Interviewer: We have a nanobody and its target, a putative periplasmic or secreted lipoprotein from an unclassified Variovorax, possibly just one domain of it.

The target sequence is: MNPDIQLRHDVFAQLNWDPAVNACDVDVRVTNGVVTLVGRVADEAQRAAAERAARRTEGLTTLLNGLTVRPAAVIAR

The starting nanobody is: QVQLVESGGGLVQAGGSLRLSCTASGRTVSTFPMAWFRQAPGKEREFLATVMGSSGRTYYMDSVKGRFTISRDKGKNTVYLQMDSLKPEDTAVYYCTALELFPGPYLYWGQGTQVTVSS

Structure prediction before any mutation:
């Protein structure tokens, strides 16, 4: 398996293992070993938690946190 | 549908060892990341260790690093947690989890197995 694809999958797993992280709108991109988190989270605490969880990944050397903060919808339809 | 069943829990003296097993049924989980969690009464569920799907890489939280070892037998659709140098603070219900990333993400949880460490 391509090392970038494998790293992407391992980062996704770490995001999902952390109960403090809502990864619903988070995507992971990896190019030449550089991991970038993209997407949206509800607040700054979620943004920091996602970065912390991603950094648990063995083999990760460079992480760029591109997550933006967007309030979650307060009424679901 | 994936069902996970943990076993191997019990009562052990401090400094002792236990090996937990988690067997999946319904579907093979050989490519799924799998993990162990624990929850003591009145506390939040705590992530302990994971073994990744394709890479097979492992990661341990500092509280168990060097004492616990996660491993997988893909032929038996089973993941293990070898717990050594057990302490009373390791007392908890231990849960096995499998993560289906694609399509997913879908999380599957076992029912838990009790581990009690006495001094």
């Amino acid at each position: 398996m391509n090392p970038d694809i494998q790293l992407r999958h391992d980062v996704f797993a770490q995001l999902n293992w952390d109960p403090a992280v809502n990864a619903c709108d988070v995507d992971v991109r990896v190019t030449n070993g550089v991991v970038t988190l993209v997407g949206r989270v509800a607040d700054e605490a979620q943004r920091a938690a996602a970065e912390r969880a991603a950094r648990r990944t063995e083999g990760l050397t460079t992480l760029l946190n591109g997550l933006t903060v967007r309030p979650a919808a307060v009424i679901a339809r | 549908q994936v069902q996970l069943v943990e076993s191997g829990g019990g009562l052990v003296q401090a400094g002792g060892s236990l090996r937990l097993s988690c067997t999946a049924s319904g579907r093979t989980v050989s490519t799924f990341p799998m993990a162990w969690f624990r929850q003591a009464p009145g506390k939040e569920r705590e992530f302990l260790a994971t073994v990744m799907g394709s890479s097979g890489r492992t990661y341990y939280m500092d509280s168990v690093k060097g004492r616990f070892t996660i491993s997988r037998d893909k032929g038996k659709n089973t993941v293990y947690l070898q717990m050594d140098s057990l302490k009373p603070e390791d007392t908890a219900v231990y849960y096995c989890t499998a993560l289906e990333l694609f399509p997913g993400p879908y999380l599957y949880w076992g029912q838990g197995t009790q581990v009690t460490v006495s001094s």

How do they sit together?

Designer: All the structures and binding effects here are computed, and none is measured. Numbering runs sequentially along each chain, with no antibody scheme. The nanobody lies against a mostly helical surface, surrounding target W17 with P33, A35, F37, F47, T50, T97, L99 and L107. CDR2 reaches target M1, Q6, D10, A13, Q14, R56 and E58, while CDR3 covers target H9, F12, A13 and N16. Each step alters the parent sequence, meaning the best design so far.

Interviewer: The first swap is R57N, in CDR2. What happens?

Designer: R57 rests against target E58 and hydrogen bonds to its backbone. The swap ranks better, so it enters the parent sequence. N57 still touches E58 but loses that bond, and the contacts alone don't explain the gain.

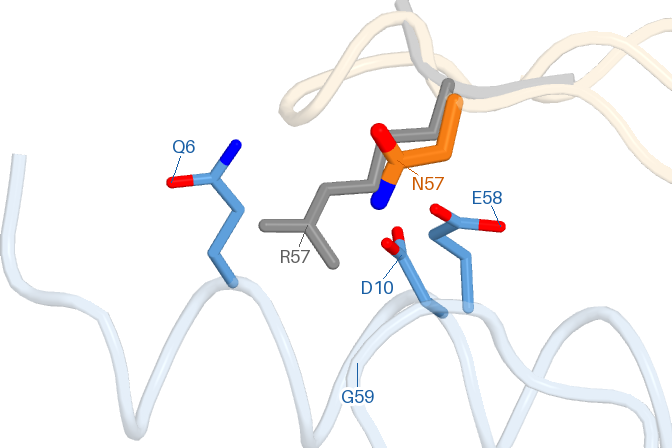
R57N beside target Q6, D10, E58 and G59, with the old side chain gray, the new one orange and target residues blue. Dashes in these pictures mark polar contacts in a single prediction; some don't hold up in repeat predictions, and the text doesn't count them.

Interviewer: What about L99I, in CDR3?

Designer: L99 packs against target A13, N16 and W17. The predicted effect is negative, and leucine stays. I99 holds N16 and W17 but loses A13, which the binder's L101 picks up. Branching closer to the backbone probably fits this spot less well.

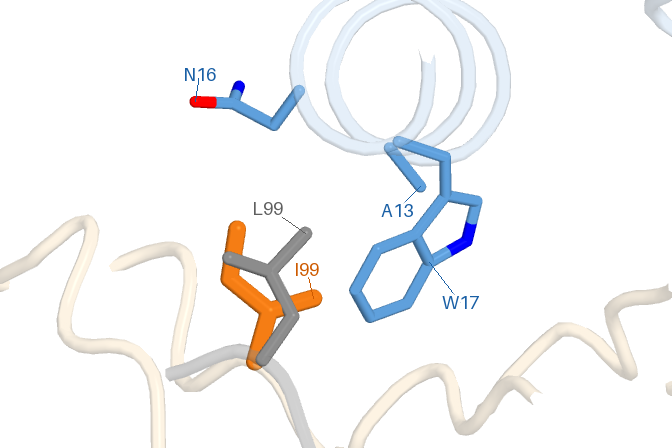
L99I with target A13, N16 and W17.

Interviewer: And S54R+L99Y together?

Designer: In the parent sequence, S54 of CDR2 only grazes target Q6 and H9, while L99 meets target A13, N16 and W17. The pair ranks far worse and is dropped. There is no reliable pose to read contacts from. Tyrosine may be too bulky beside W17, but arginine could also be responsible.

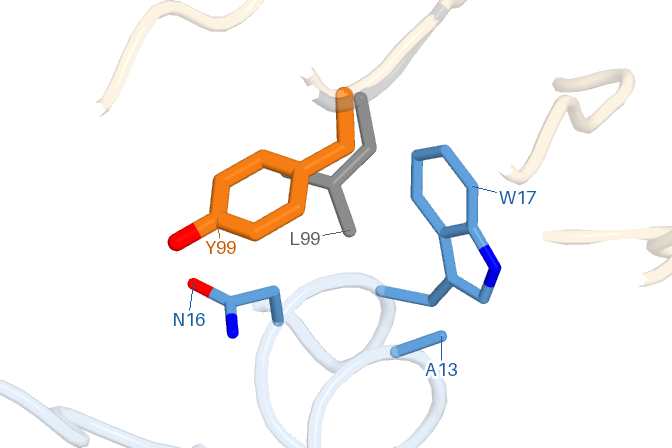
L99Y, laid onto the earlier design's pose, with target A13, N16 and W17.

Interviewer: How does S55E fare?

Designer: S55, in CDR2, touches target Q6 and hydrogen bonds to target D10. Glutamate is predicted to destabilize the complex severely, so serine remains. The variant's placement is uncertain, but replacing a small hydrogen bond donor with a longer, negative side chain next to an aspartate plausibly causes repulsion.

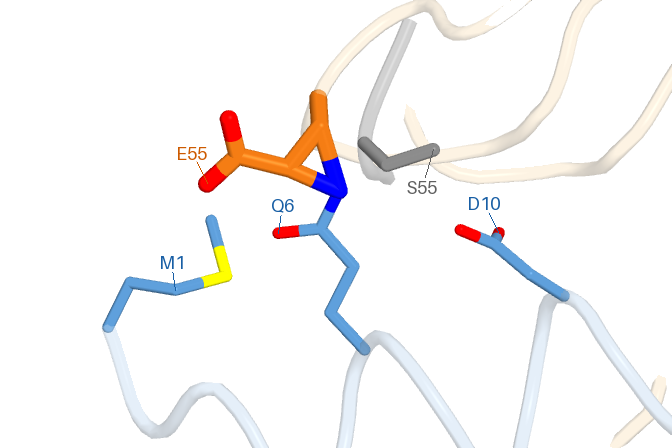
S55E near target M1, Q6 and D10.

Interviewer: What does L99V do?

Designer: It shortens the side chain lying across target A13, N16 and W17. That is computed to be highly unfavorable and is discarded. No dependable pose emerges. Valine branches early like isoleucine and has less reach, so I infer that leucine's length and shape both matter.

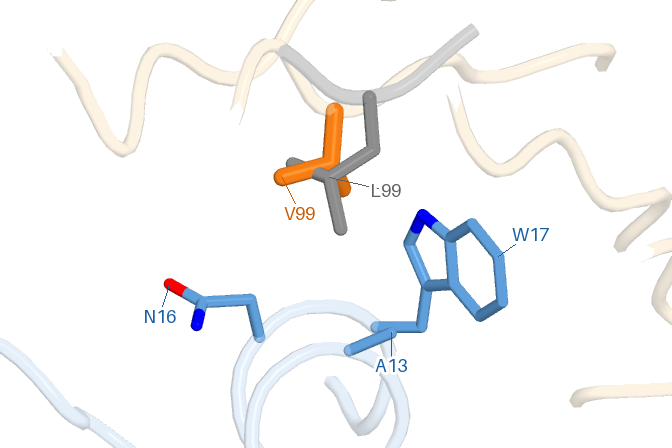
L99V against target A13, N16 and W17.

Interviewer: Over in CDR1, what about P33D?

Designer: P33 sits against target A13 and W17. Aspartate ranks much worse, and we keep proline. The model cannot place this variant with confidence. Burying a charge against nonpolar groups is probably costly, and the loop also loses proline's rigidity.

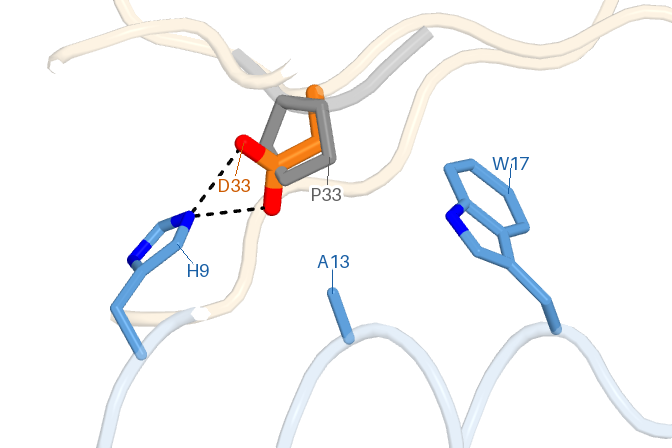
P33D with target H9, A13 and W17.

Interviewer: Next is F102M, in CDR3.

Designer: F102 contacts target H9 and F12 in the parent sequence. Methionine is computed to be unfavorable and isn't retained. M102 makes no consistent contact with the target, suggesting that a flat ring settles against those two rings better than a flexible chain does.

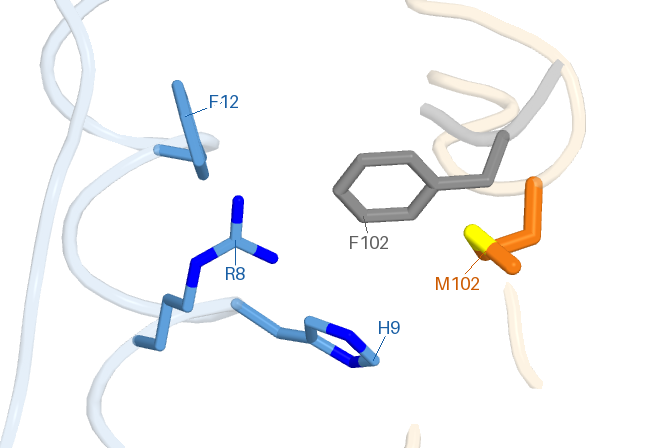
F102M near target R8, H9 and F12.

Interviewer: What comes of M52S+S55G?

Designer: Both are in CDR2, where M52 spans target D10, A13 and Q14, and S55 touches Q6 and bonds to D10. The predicted effect is strongly negative, so neither carries forward. The pose is unresolved. The pair removes both packing surface and a hydroxyl, and I can't separate those costs.

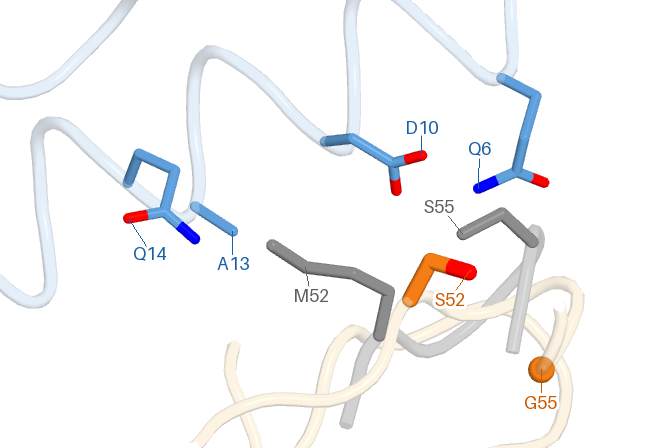
M52S+S55G with target Q6, D10, A13 and Q14.

Interviewer: And M52R by itself?

Designer: This replaces the methionine over target D10, A13 and Q14 with a long, positive side chain. It ranks far below the parent sequence and is set aside. No trustworthy pose supports a salt bridge to D10. The position seems to need uncharged packing against the helix.

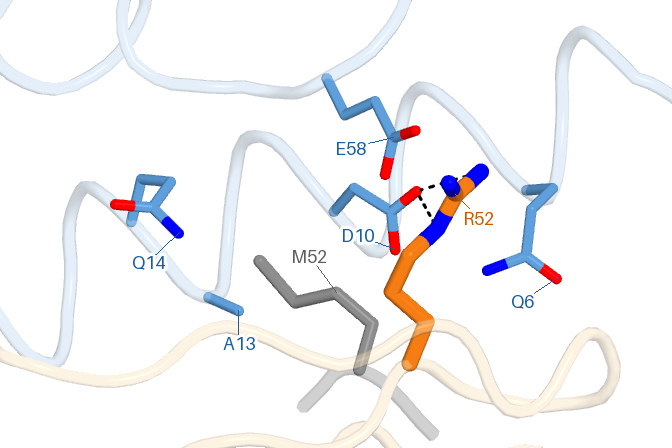
M52R among target Q6, D10, A13, Q14 and E58.

Interviewer: How about L101V+L107R, both in CDR3?

Designer: L101 lies on target H9 and F12, and L107 on target W17. Together the swaps are predicted to destabilize the complex, and both leucines stay. V101 keeps its partners, while R107 touches W17 and adds a hydrogen bond to the backbone of target N16. However, the binder's P33 loses W17 and its F102 loses F12. Looser packing may outweigh the new bond, though neither swap can be singled out.

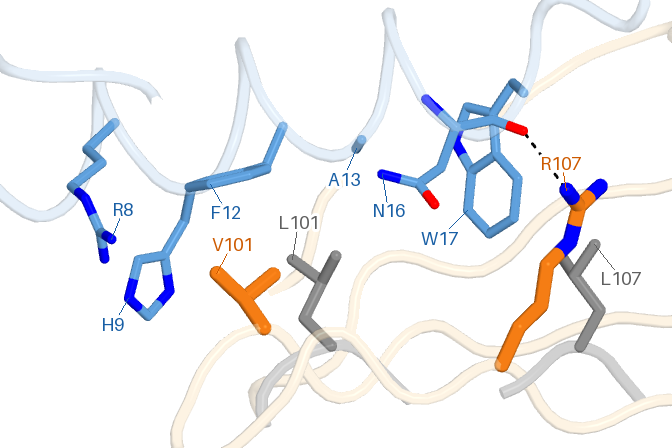
L101V+L107R with target R8, H9, F12, A13, N16 and W17.

Interviewer: What is the result for P33F?

Designer: A large ring replaces the proline next to target A13 and W17. The computed effect is very unfavorable, leaving the parent sequence unchanged. The binder has no convincing placement. Taken with aspartate, this suggests that the site needs proline's compact shape, and that being nonpolar is not enough.

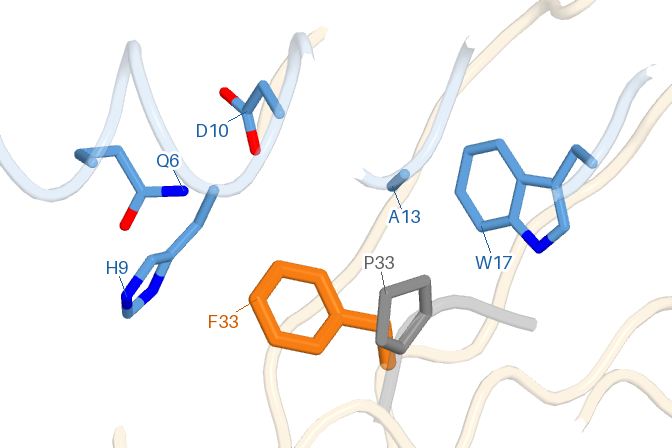
P33F near target Q6, H9, D10, A13 and W17.

Interviewer: Now Y59M+Y106K?

Designer: Y59, in CDR2, leans on target R56, while Y106, in CDR3, has no lasting target contact. The predicted effect is positive, and both join the parent sequence. M59 keeps R56, and the binder's framework residue M61 now reaches it too, although F102 loses target F12. K106 makes no regular contact either. Methionine may let the binder settle around R56, but an indirect contribution from lysine is also possible.

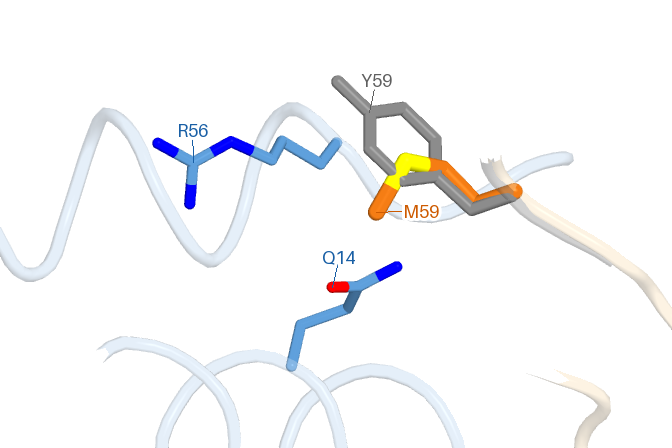
Y59M beside target Q14 and R56.

Interviewer: What happens with L101T?

Designer: L101 is the CDR3 leucine covering target H9 and F12. Threonine ranks far worse and goes no further. Its pose is too uncertain to interpret, but a short, polar side chain probably covers those rings poorly. That fits the earlier setback with valine, although valine came with another swap.

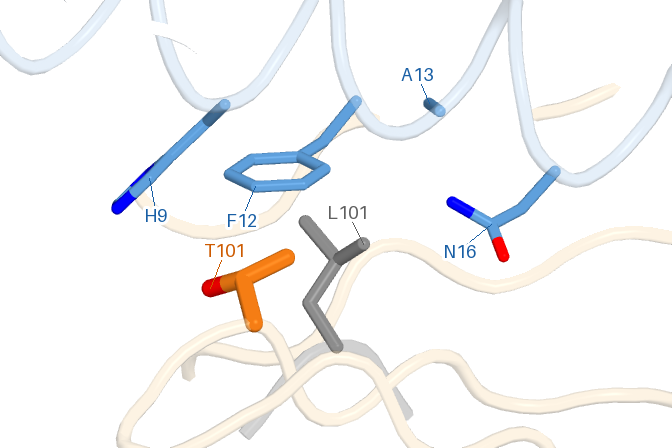
L101T with target H9, F12, A13 and N16.

Interviewer: And A35V, in CDR1?

Designer: The methyl group of A35 touches target W17. Valine is predicted to destabilize the complex greatly, so alanine stays. No reliable pose is found. The extra methyl groups likely take up room that the tryptophan needs.

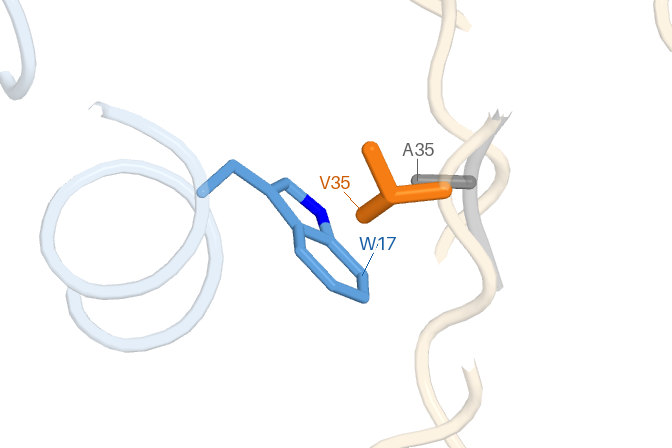
A35V, laid onto the earlier design's pose, next to target W17.

Interviewer: What does L107F bring?

Designer: L107, in CDR3, touches target W17. Phenylalanine ranks far better and becomes part of the parent sequence. F107 contacts target N16 as well as W17, while the binder's F102 regains target F12 and its P105 regains N16. The broad ring probably fills out this side of the tryptophan's pocket and helps seat the whole loop.

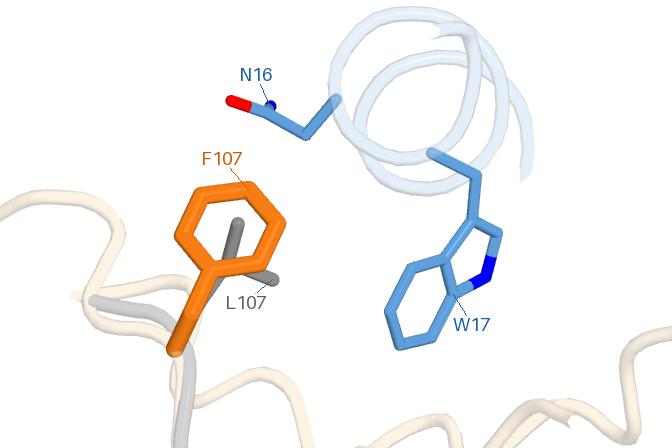
L107F against target N16 and W17.

Interviewer: How does A35F turn out?

Designer: Here a ring replaces the small alanine that meets target W17. The predicted effect is sharply negative, and the swap is rejected. The model gives no credible arrangement. As with valine, crowding is the likely cause, so room for a ring at 107 doesn't imply room all around W17.

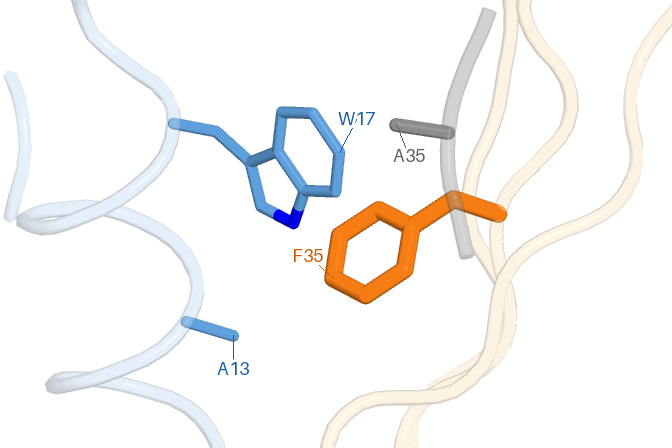
A35F with target A13 and W17.

Interviewer: What about N57D+L99F?

Designer: In the current parent sequence, N57 touches target E58 and also hydrogen bonds to target D10. L99 still meets target A13, N16 and W17. The combination is computed to be strongly unfavorable and isn't kept. Without a dependable pose, either swap could be the cause: aspartate brings negative charge near two acidic residues, and phenylalanine may overfill leucine's space.

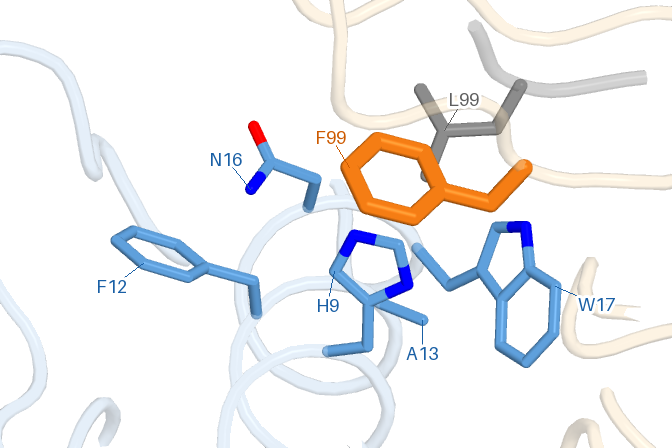
L99F near target H9, F12, A13, N16 and W17.

Interviewer: And S55G+F102G?

Designer: S55 touches target Q6 and bonds to D10, while F102 lies against target H9 and F12. This variant ranks much worse, so both residues remain. Its position on the target is unclear. Glycine removes both side chains and may loosen both loops, but their separate effects are unknown.

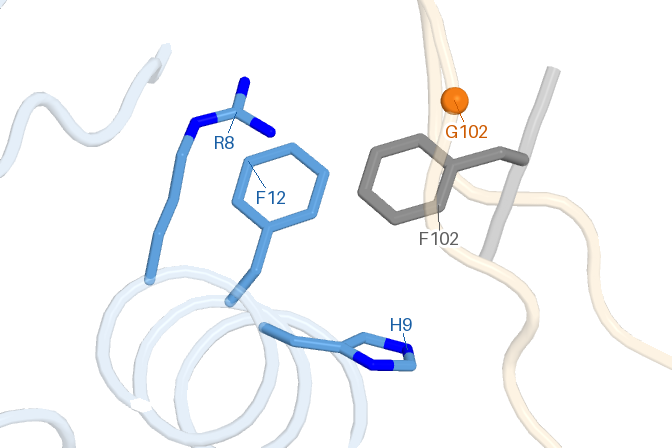
F102G with target R8, H9 and F12.

Interviewer: Which design comes out best overall?

Designer: The one carrying R57N+Y59M+Y106K+L107F. It ranks far better than the start, and its interface is predicted with confidence.

Its sequence is: QVQLVESGGGLVQAGGSLRLSCTASGRTVSTFPMAWFRQAPGKEREFLATVMGSSGNTMYMDSVKGRFTISRDKGKNTVYLQMDSLKPEDTAVYYCTALELFPGPKFYWGQGTQVTVSS

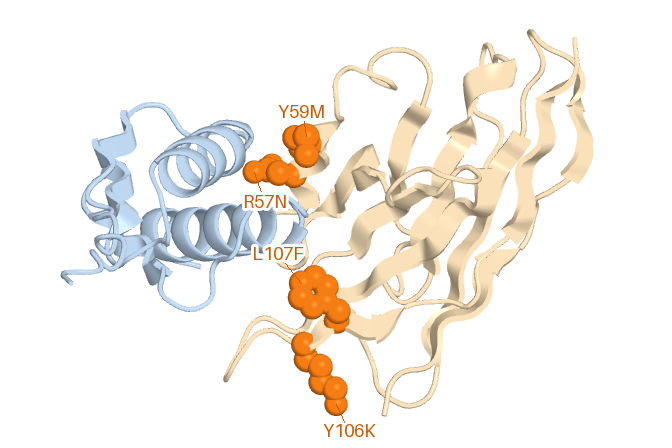
The whole final complex, with the target pale blue, the binder pale orange and side chains that differ from the start as orange spheres.

Interviewer: So what does this target want from a binder?

Designer: The predictions favor a closely fitted, largely nonpolar pocket around target W17. That means compact P33 and A35, leucine at 99 and an aromatic ring at 107. The binder's F37, F47, T97 and hydrogen bonding T50 complete the pocket, though no step tests them.

Along the helix, they favor L101 and F102 over target H9 and F12, and uncharged M52 across target D10, A13 and Q14. Small, neutral, polar S55 and N57 supply hydrogen bonds to target D10. M59 and M61 lie against target R56, although the benefit of M59 isn't separated from that of K106.

They argue against extra bulk at 33 or 35, charge at 33 or 52, early branching at 99, a short polar residue at 101, losing the ring at 102, and an acidic side chain facing target D10.